Scientist: The target is a YcfA-like protein from Bacillota, with this sequence: MKSYSSREILKILNADGWYEVNCVGDHHQFKHPIKKGKVTVPHPKKDLPIRTVKSIFKQAGINIS

The starting binder is an antibody Fv: VH: QVQLVQSGAEVKKPGASVKVSCKASGYTFTRAEMNWVRQATGQGLEWMGWMNGNSGIKGYAQKFQGRVTMTRNTSISTAYMELSSLRSEDTAVYYCAREQLLDPETHSFAMDVWGQGTTVTVSS VL: QSVLTQPPSVSAAPGQKVTISCSGSSSNIGSDNVYWYQQLPGTAPKLLIYSNNKRPSGIPDRFSGSKSGTSATLGITGLQTGDEADYYCGTLDRSLWAAEVFGGGTKLTVL

The two are predicted to dock like this:
């Protein structure tokens, strides 16, 4: 898995239909009109930890490639 | 059918500001990013910044920090770029470009549709 | 002083092949997808290659892309006079908060 910036993660979430509902500090929270749950992204970050990226993809139901 | 239509050419004096509009049609404006790229006569492409169409979260190239403001109005699918404290070096064609997911399996994005460009001339 | 380095010009005869190089670093080409844009005289840039080697619909297969290490290459075979244009590589640069960066452009002349 390549490294991801927070901008790249926000692009992927937005393309999948996630929208921002809240922001506390640098933590942006997203909901989806169909998918359950919330996804949280720290932003801005030049480089997100791989475990954080994997957690975000899992929470969002987005395939890792 | 996807189209980005930009506002018309502008002539400005040094020290003024310019605001260029970019009206999108044929796609869901909020599902994509909008980028702004400029090109001085006979020069290369220079990226100015990006904006998420839905959230309005944005970032500017360091060169333009403090002089550029990017906004949007989602109800009319229109993005705006405003550049202040204009100098002759800001004379360029300014493009908006939609950045969209082209391959969901690899999460590959690209600036796949560009506006026609807006010529901004800064002269005394 | 573009972040990505391209030759300023290349030329070849109709029917021949050219390649255009794009040299970057580990923070951009080395870690992110490379894009190529064609800009015909007096027009907006047009996406030619994305994801290193993929063509959008409508781009003929005589245009190809590849990437190795921190460098990328655009290949054009069967050159036509209509291919005279400026060609730009682009990518994200993670050291710049995922900013877009471009090469300085390469002018292709078909002689």
């Amino acid at each position: 898995m390549k490294s991801y910036s927070s901008r790249e993660i926000l692009k992927i979430l937005n393309a999948d239909g996630w929208y921002e509902v809240n922001c506390v500090g640098d933590h942006h929270q997203f909901k989806h009109p169909i998918k359950k749950g919330k996804v949280t992204v720290p932003h801005p970050k030049k480089d997100l930890p791989i475990r954080t990226v994997k957690s975000i993809f899992k929470q969002a139901g987005i395939n890792i490639s | 059918q996807v189209q980005l239509v930009q506002s018309g050419a502008e002539v400005k004096k040094p020290g003024a500001s310019v605001k260029v509009s970019c009206k999108a049609s044929g796609y869901t404006f909020t599902r994509a990013e909008m980028n702004w790229v400029r090109q001085a006569t006979g020069q290369g492409l220079e990226w100015m910044g990006w904006m998420n169409g839905n959230s309005g979260i944005k970032g500017y190239a360091q060169k333009f920090q403090g002089r550029v403001t990017m906004t949007r109005n989602t109800s009319i699918s229109t993005a705006y770029m405003e550049l202040s404290s204009l100098r002759s070096e800001d004379t360029a064609v300014y493009y908006c470009a939609r950045e969209q997911l082209l391959d969901p399996e690899t999460h590959s994005f690209a600036m796949d549709v560009w506006g026609q460009g807006t010529t901004v001339t800064v002269s005394s | 002083q573009s972040v990505l380095t391209q030759p300023p010009s290349v030329s070849a005869a109709p029917g021949q092949k050219v390649t255009i190089s794009c040299s970057g670093s580990s923070s951009n080409i080395g870690s992110d997808n490379v894009y190529w844009y064609q800009q015909l005289p007096g027009t907006a840039p047009k996406l030619l290659i994305y994801s290193n080697n993929k063509r959008p619909s409508g781009i003929p297969d005589r245009f190809s892309g590849s990437k190795s290490g921190t460098s990328a290459t655009l290949g054009i075979t069967g050159l036509q006079t209509g291919d005279e244009a400026d060609y730009y590589c682009g990518t994200l640069d993670r050291s710049l908060w995922a900013a877009e960066v471009f090469g300085g452009g390469t002018k292709l002349t078909v002689l």

How does it sit?

Colleague: All structures and binding outcomes here come from computational prediction, not measurement. Numbering is sequential along each chain. The Fv covers a target helix, with acidic side chains meeting its Arg7 and Lys11 and hydrophobic ones over its Ile12 and Ala15. The light chain also reaches the target's N-terminus and its loop from Pro44 to Asp47.

Scientist: The first step pairs heavy R31K with light W97F. Heavy Arg31 hydrogen-bonds to target Asn14 and Ala15, and light Trp97 lies along target Pro44, Lys45 and Lys46. Say whether these swaps raise predicted binding.

Colleague: They don't; they lower it. The variant has no reliable placement, so its contacts are unknown and neither swap can be singled out.

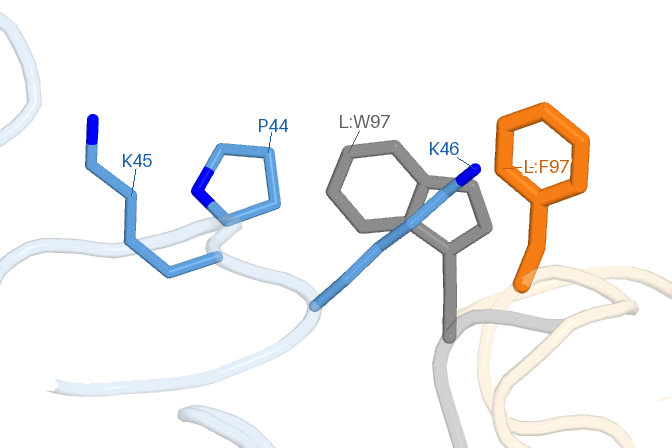
Light W97F overlaid on the earlier pose, with the old side chain gray, the new one orange, and target Pro44, Lys45 and Lys46 blue. Here and below, any dashes link polar atoms that lie close in one sampled model; some don't hold up in repeat predictions, and the text doesn't count them.

Scientist: Heavy Asn54 grazes target Asn14, Trp18 and Tyr19, while heavy Phe109 covers target Lys11, Ile12 and Ala15. Suppose heavy N54I and F109W were present. Would this be a poorer binder?

Colleague: Yes, a far poorer one is predicted. Its pose is uncertain. Tryptophan may crowd the helix, or isoleucine may suit a polar spot badly.

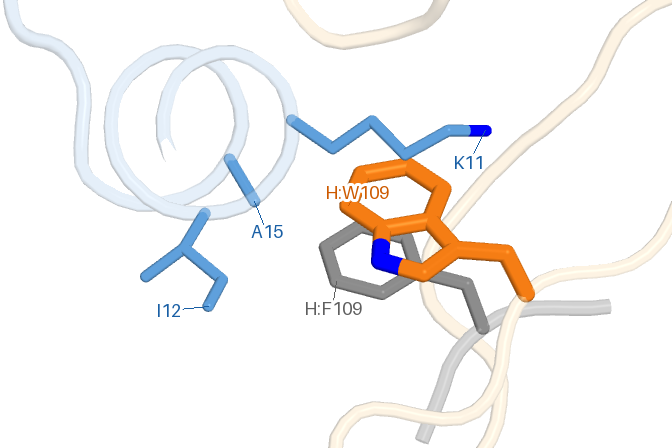
Heavy F109W beside target Lys11, Ile12 and Ala15.

Scientist: Heavy Asn35 just reaches target Arg7, and light Ser95 skims target Lys46. Compared with the best design so far, does heavy N35Q with light S95Q improve binding?

Colleague: No, predicted binding declines. Both side chains lengthen, but without a dependable pose, crowding is only a guess.

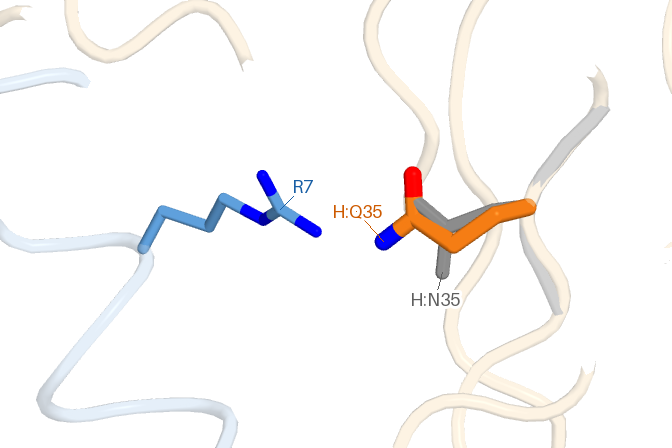
Heavy N35Q overlaid on the earlier pose, near target Arg7.

Scientist: Heavy Trp50 rests against target Arg7, and heavy Glu105 brushes target Ser65. Do heavy W50L and E105I strengthen binding?

Colleague: No, modelled binding gets much weaker, and no clear arrangement emerges. One possible cost is losing the broad aromatic face that supports the arginine.

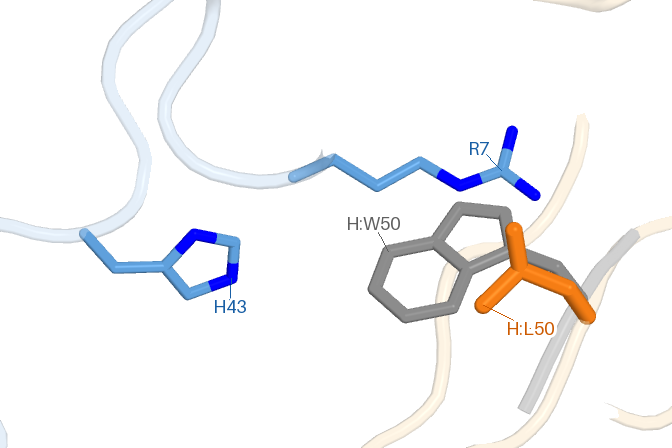
Heavy W50L overlaid on the earlier pose, near target Arg7 and His43.

Scientist: Back to heavy Asn54, at the fringe of target Asn14, Trp18 and Tyr19. Does heavy N54Q alone reduce affinity?

Colleague: No, it raises predicted affinity. Gln54 lies against target Tyr19 and hydrogen-bonds to the backbone of target Glu20, a residue that heavy Ser55 now meets too. The extra methylene probably brings the amide within reach of that strand. This becomes the best design so far.

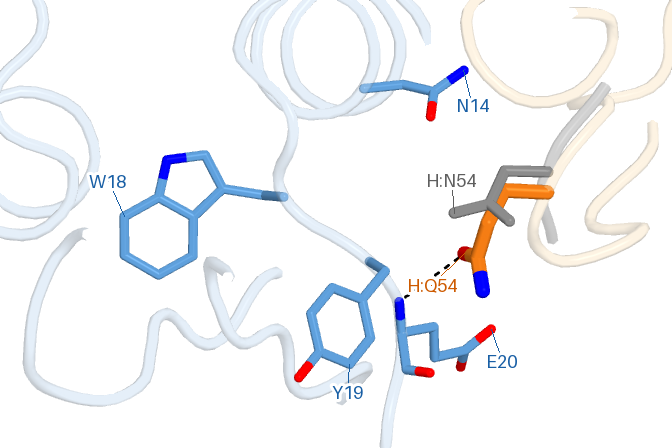
Heavy N54Q with target Asn14, Trp18, Tyr19 and Glu20.

Scientist: Heavy Glu33 forms a salt bridge with target Arg7 and leans on target Lys11, while heavy Thr106 grazes target Ser65. Do heavy E33D and T106S improve complementarity?

Colleague: No, predicted binding is essentially unchanged. The shorter Asp33 keeps the lysine contact but loses the bridge, and Ser106 still grazes Ser65. Heavy Arg31 also loses its backbone hydrogen bond to target Asn14. The contacts don't explain why this costs so little. Neither swap is kept.

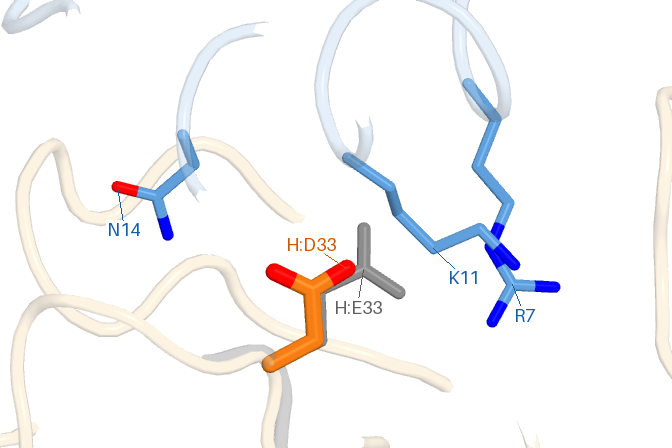
Heavy E33D with target Arg7, Lys11 and Asn14.

Scientist: Heavy Arg31 touches target Asn14, Ala15 and Gly17, and heavy Gln54 holds target Tyr19 and Glu20. Say whether heavy R31V with Q54N raises binding.

Colleague: It doesn't; predicted binding falls. Val31 keeps only the backbone bond to Asn14, and Asn54 gives up the bond to Glu20. Shorter reach at both sites plausibly contributes.

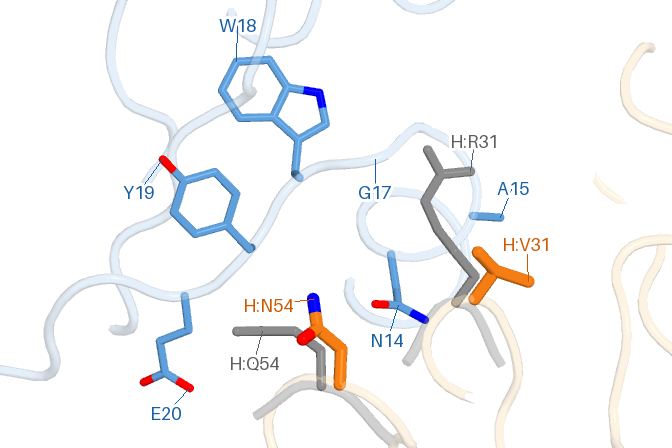
Heavy R31V and Q54N with target Asn14, Ala15, Gly17, Tyr19 and Glu20.

Scientist: Heavy Asn52 lightly contacts target Leu10 and Asn14, and light Trp97 spans target Pro44 to Lys46. Suppose heavy N52D and light W97E were present. Would the binder be poorer?

Colleague: Yes, far poorer in the prediction. Asp52 hydrogen-bonds to Asn14, but Glu97 only skims Lys46, and heavy Arg31 loses contacts. Despite its lysines, that target loop may prefer a broad ring to an opposite charge, though Asp52 could share the blame.

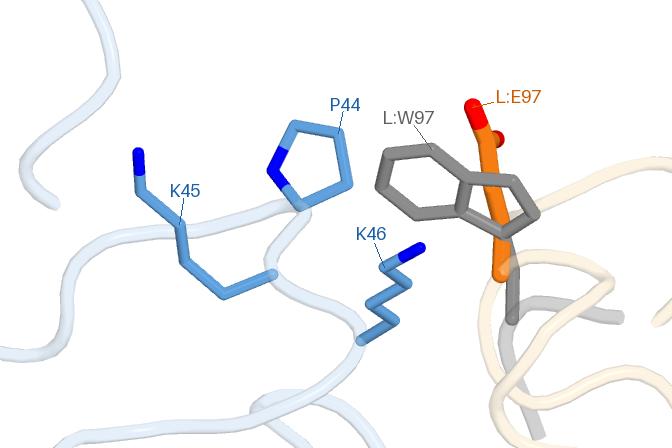
Light W97E beside target Pro44, Lys45 and Lys46.

Scientist: Take heavy N52Y alone, at that same spot by target Leu10 and Asn14. Is binding improved over the best design so far?

Colleague: No, computed binding declines sharply. There is no trustworthy pose, but the position may lack room for a ring.

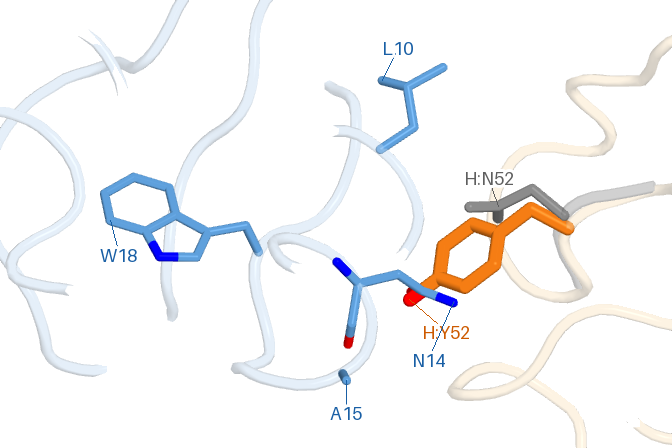
Heavy N52Y overlaid on the earlier pose, near target Leu10, Asn14, Ala15 and Trp18.

Scientist: Light Asp32 pairs with target Lys2 and sits near target Glu8, while heavy Gln54 engages target Tyr19 and Glu20. Does light D32R with heavy Q54N strengthen binding?

Colleague: Yes, it strengthens predicted binding. Light Arg32 forms a salt bridge with Glu8 and hydrogen-bonds to the backbone of target Ser3, although it sits near the positive Lys2. Heavy Asn54 loses the bond to Glu20. Since glutamine beats asparagine when compared alone, the gain probably comes from turning repulsion at Glu8 into attraction. Both swaps carry forward.

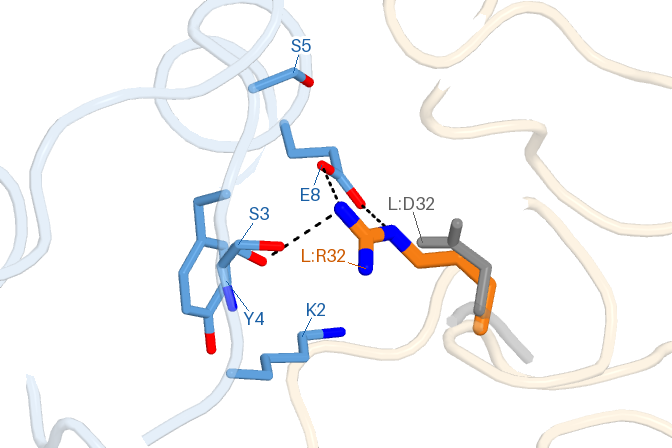
Light D32R with target Lys2, Ser3 and Glu8.

Scientist: Heavy Ala32 brushes target Asn14, and heavy Glu99 makes salt bridges with target Arg7 and Lys11. Do heavy A32N and E99L reduce affinity?

Colleague: No, they raise predicted affinity, and both are kept. Asn32 still only brushes Asn14, while Leu99 loses the bridges but lies against Lys11. Light Glu100 now presses on Arg7, and heavy Ser55 regains target Glu20. Burying a charge is costly, so with other acids serving Arg7, leucine may better suit the lysine's hydrocarbon stem. Neither swap is tested alone, however.

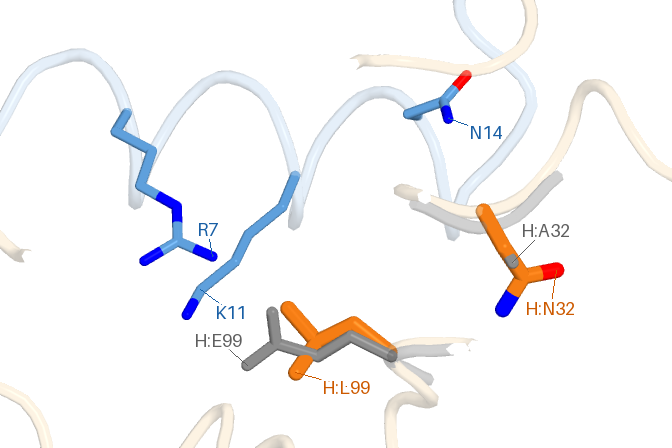
Heavy E99L and A32N with target Arg7, Lys11 and Asn14.

Scientist: Heavy Phe109 sits over target Lys11, Ile12 and Ala15, and light Trp97 over target Pro44 to Lys46. Do heavy F109Y and light W97F improve complementarity?

Colleague: No, modelled binding worsens greatly. Phe97 keeps the loop contacts. Tyr109 hydrogen-bonds to the Lys11 backbone but leaves Ile12 and Ala15, and heavy Leu101 and His107 lose contacts too. The hydroxyl may unsettle this hydrophobic patch, though the smaller light-chain ring could also matter.

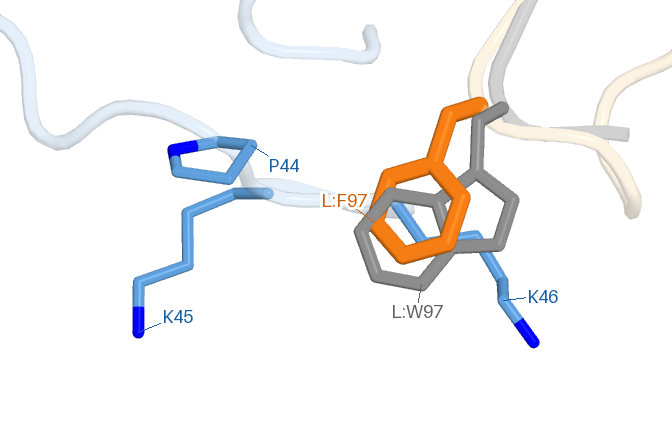
Light W97F beside target Pro44, Lys45 and Lys46.

Scientist: Heavy Arg31 meets target Asn14, Ala15 and Gly17, and heavy Ile57 nestles against target Leu10, His28 and His43. Say whether heavy R31F with I57S raises binding.

Colleague: It doesn't; it lowers expected binding. Phe31 keeps Asn14 and Gly17 but loses the hydrogen bond to Ala15. Ser57 trades its nonpolar contacts for a hydrogen bond to target Glu20. Either loss could be responsible.

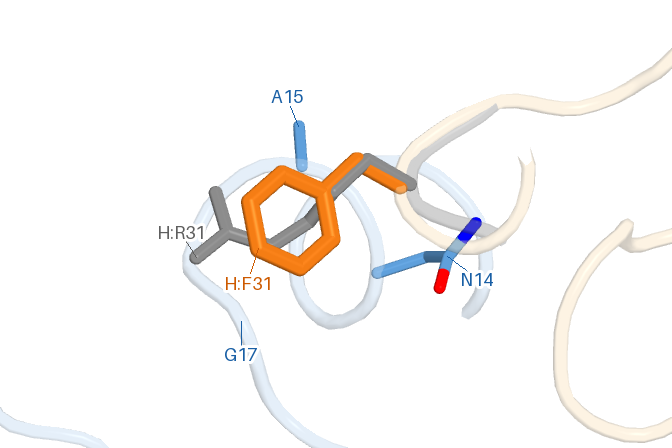
Heavy R31F with target Asn14, Ala15 and Gly17.

Scientist: Light Ala98 touches target Arg7 and Glu8. Suppose light A98G came with heavy R31S, replacing that same arginine. Would the binder be poorer?

Colleague: Yes, a poorer one is predicted. Ser31 and Gly98 keep only their backbone hydrogen bonds, to target Asn14 and Arg7 respectively. That suggests at least one of the removed side chains contributes.

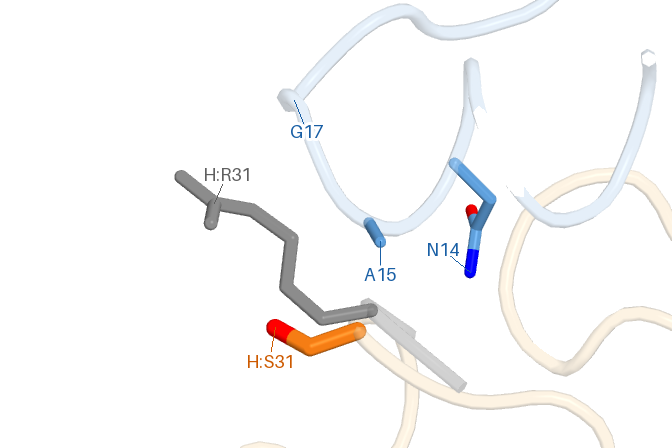
Heavy R31S with target Asn14, Ala15 and Gly17.

Scientist: Heavy Thr30 bonds through its backbone to target Asn14, and light Ala99 just reaches target Arg7. Does heavy T30N with light A99W bind better than the best design so far?

Colleague: No, predicted binding declines. Asn30 keeps the bond and Trp99 gains nothing, while light Ala98 no longer nestles against Arg7. The bulky ring may displace its neighbour, but the swaps aren't separated.

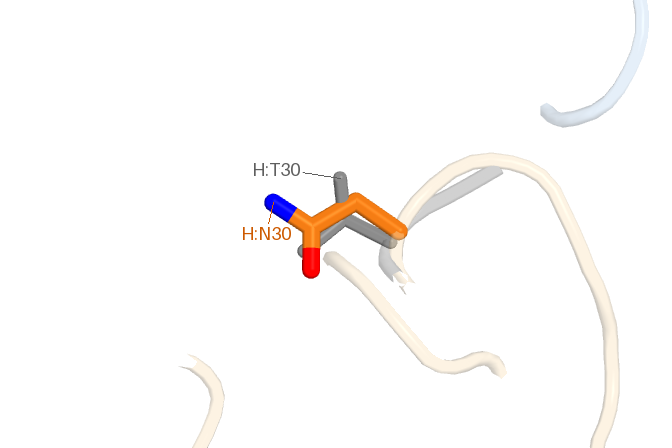
Heavy T30N, with no target residue near enough to draw.

Scientist: Heavy Asn32 has only a glancing contact with target Asn14. Does heavy N32E strengthen binding?

Colleague: No, computed binding gets weaker. Glu32 makes the same glancing contact, so the contacts offer no explanation. A negative charge may be unwelcome there.

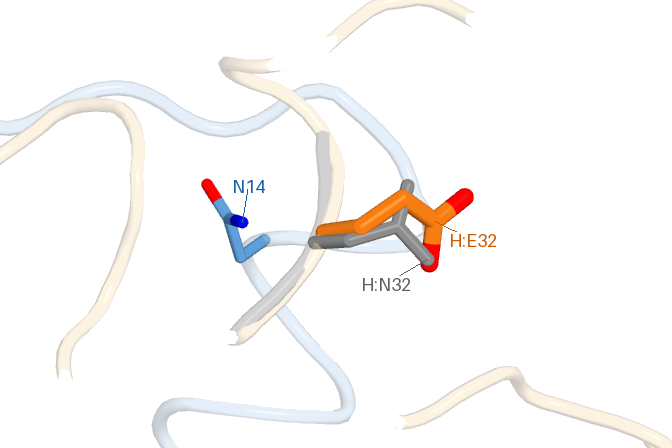
Heavy N32E beside target Asn14.

Scientist: Heavy Trp50 now rests on target Arg7 and His43, and light Arg94 skims target Ser3, Lys46 and Asp47. Do heavy W50E and light R94T reduce affinity?

Colleague: Yes, they reduce predicted affinity. Glu50 makes salt bridges with target Arg7 and Lys11 but leaves His43, and Thr94 skims only Lys46. Heavy Glu33 loses its own bridge to Arg7, so the new acid may compete with an existing one while sacrificing aromatic surface.

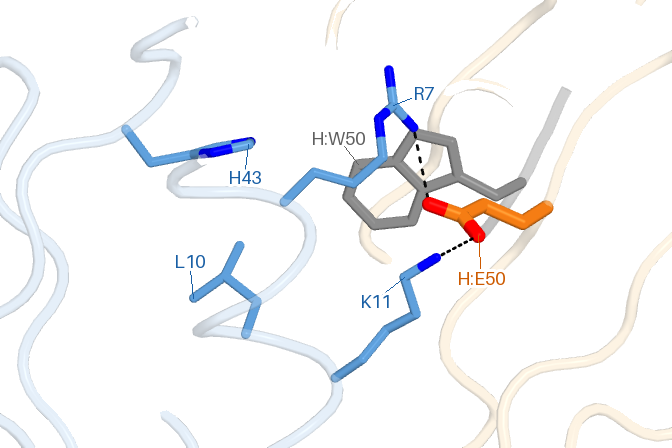
Heavy W50E with target Arg7, Leu10, Lys11 and His43.

Scientist: Heavy His107 lies against target Ile12 and hydrogen-bonds to the backbone of target Asn63. Does heavy H107Y improve complementarity when paired with heavy W50S, replacing that same tryptophan?

Colleague: No, modelled binding worsens. Ser50 hydrogen-bonds to target Arg7 but loses target His43. Tyr107 keeps Ile12 and adds target Ile62, but drops the Asn63 bond. Every variant lacking heavy Trp50 fares worse, which suggests its ring matters, although each carries a second swap.

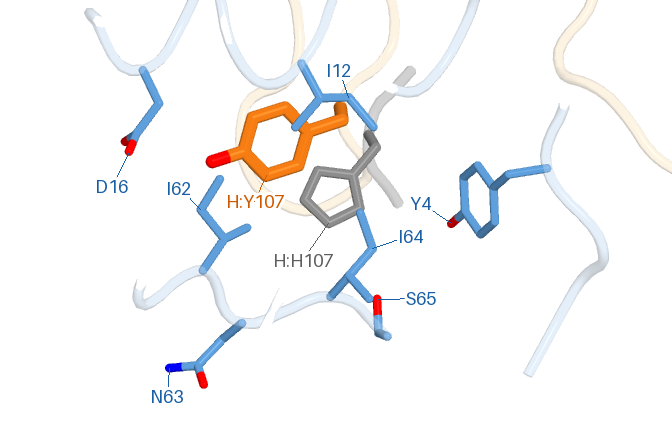
Heavy H107Y with target Ile12, Ile62, Asn63 and neighbouring residues.

Scientist: Which design is best overall?

Colleague: The one carrying heavy A32N, heavy E99L and light D32R. It is predicted to bind far better than the start, with a confidently modelled interface: VH: QVQLVQSGAEVKKPGASVKVSCKASGYTFTRNEMNWVRQATGQGLEWMGWMNGNSGIKGYAQKFQGRVTMTRNTSISTAYMELSSLRSEDTAVYYCARLQLLDPETHSFAMDVWGQGTTVTVSS VL: QSVLTQPPSVSAAPGQKVTISCSGSSSNIGSRNVYWYQQLPGTAPKLLIYSNNKRPSGIPDRFSGSKSGTSATLGITGLQTGDEADYYCGTLDRSLWAAEVFGGGTKLTVL

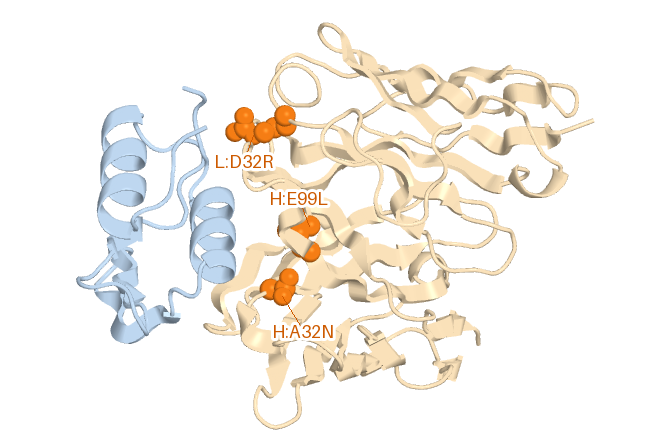
The whole final complex, with the target pale blue, the binder pale orange and side chains that differ from the start as orange spheres.

Scientist: What does this target want from a binder?

Colleague: The predictions favor a mix of charge and nonpolar surface around target Arg7 and Lys11: acids at heavy 33 and light 100, tryptophan at heavy 50, and leucine at heavy 99, accompanied by asparagine at heavy 32. Target Glu8 appears to want a positive partner, supplied by light Arg32.

They also favor keeping heavy Phe109 and Leu101 on the helix's hydrophobic patch, heavy Ile57 by target Leu10, and light Trp97 along the target's Pro44 loop. Heavy Arg31 and His107 supply hydrogen bonds to the target backbone. Glutamine at heavy 54 helps on the starting design but is untested alongside the final swaps.

They argue against tyrosine at heavy 52 and glutamate at heavy 32. Less certainly, because the swaps come in pairs, they discourage enlarging heavy Phe109 or light Ala99, and trading either interface tryptophan for a smaller or charged residue, even one that offers new salt bridges.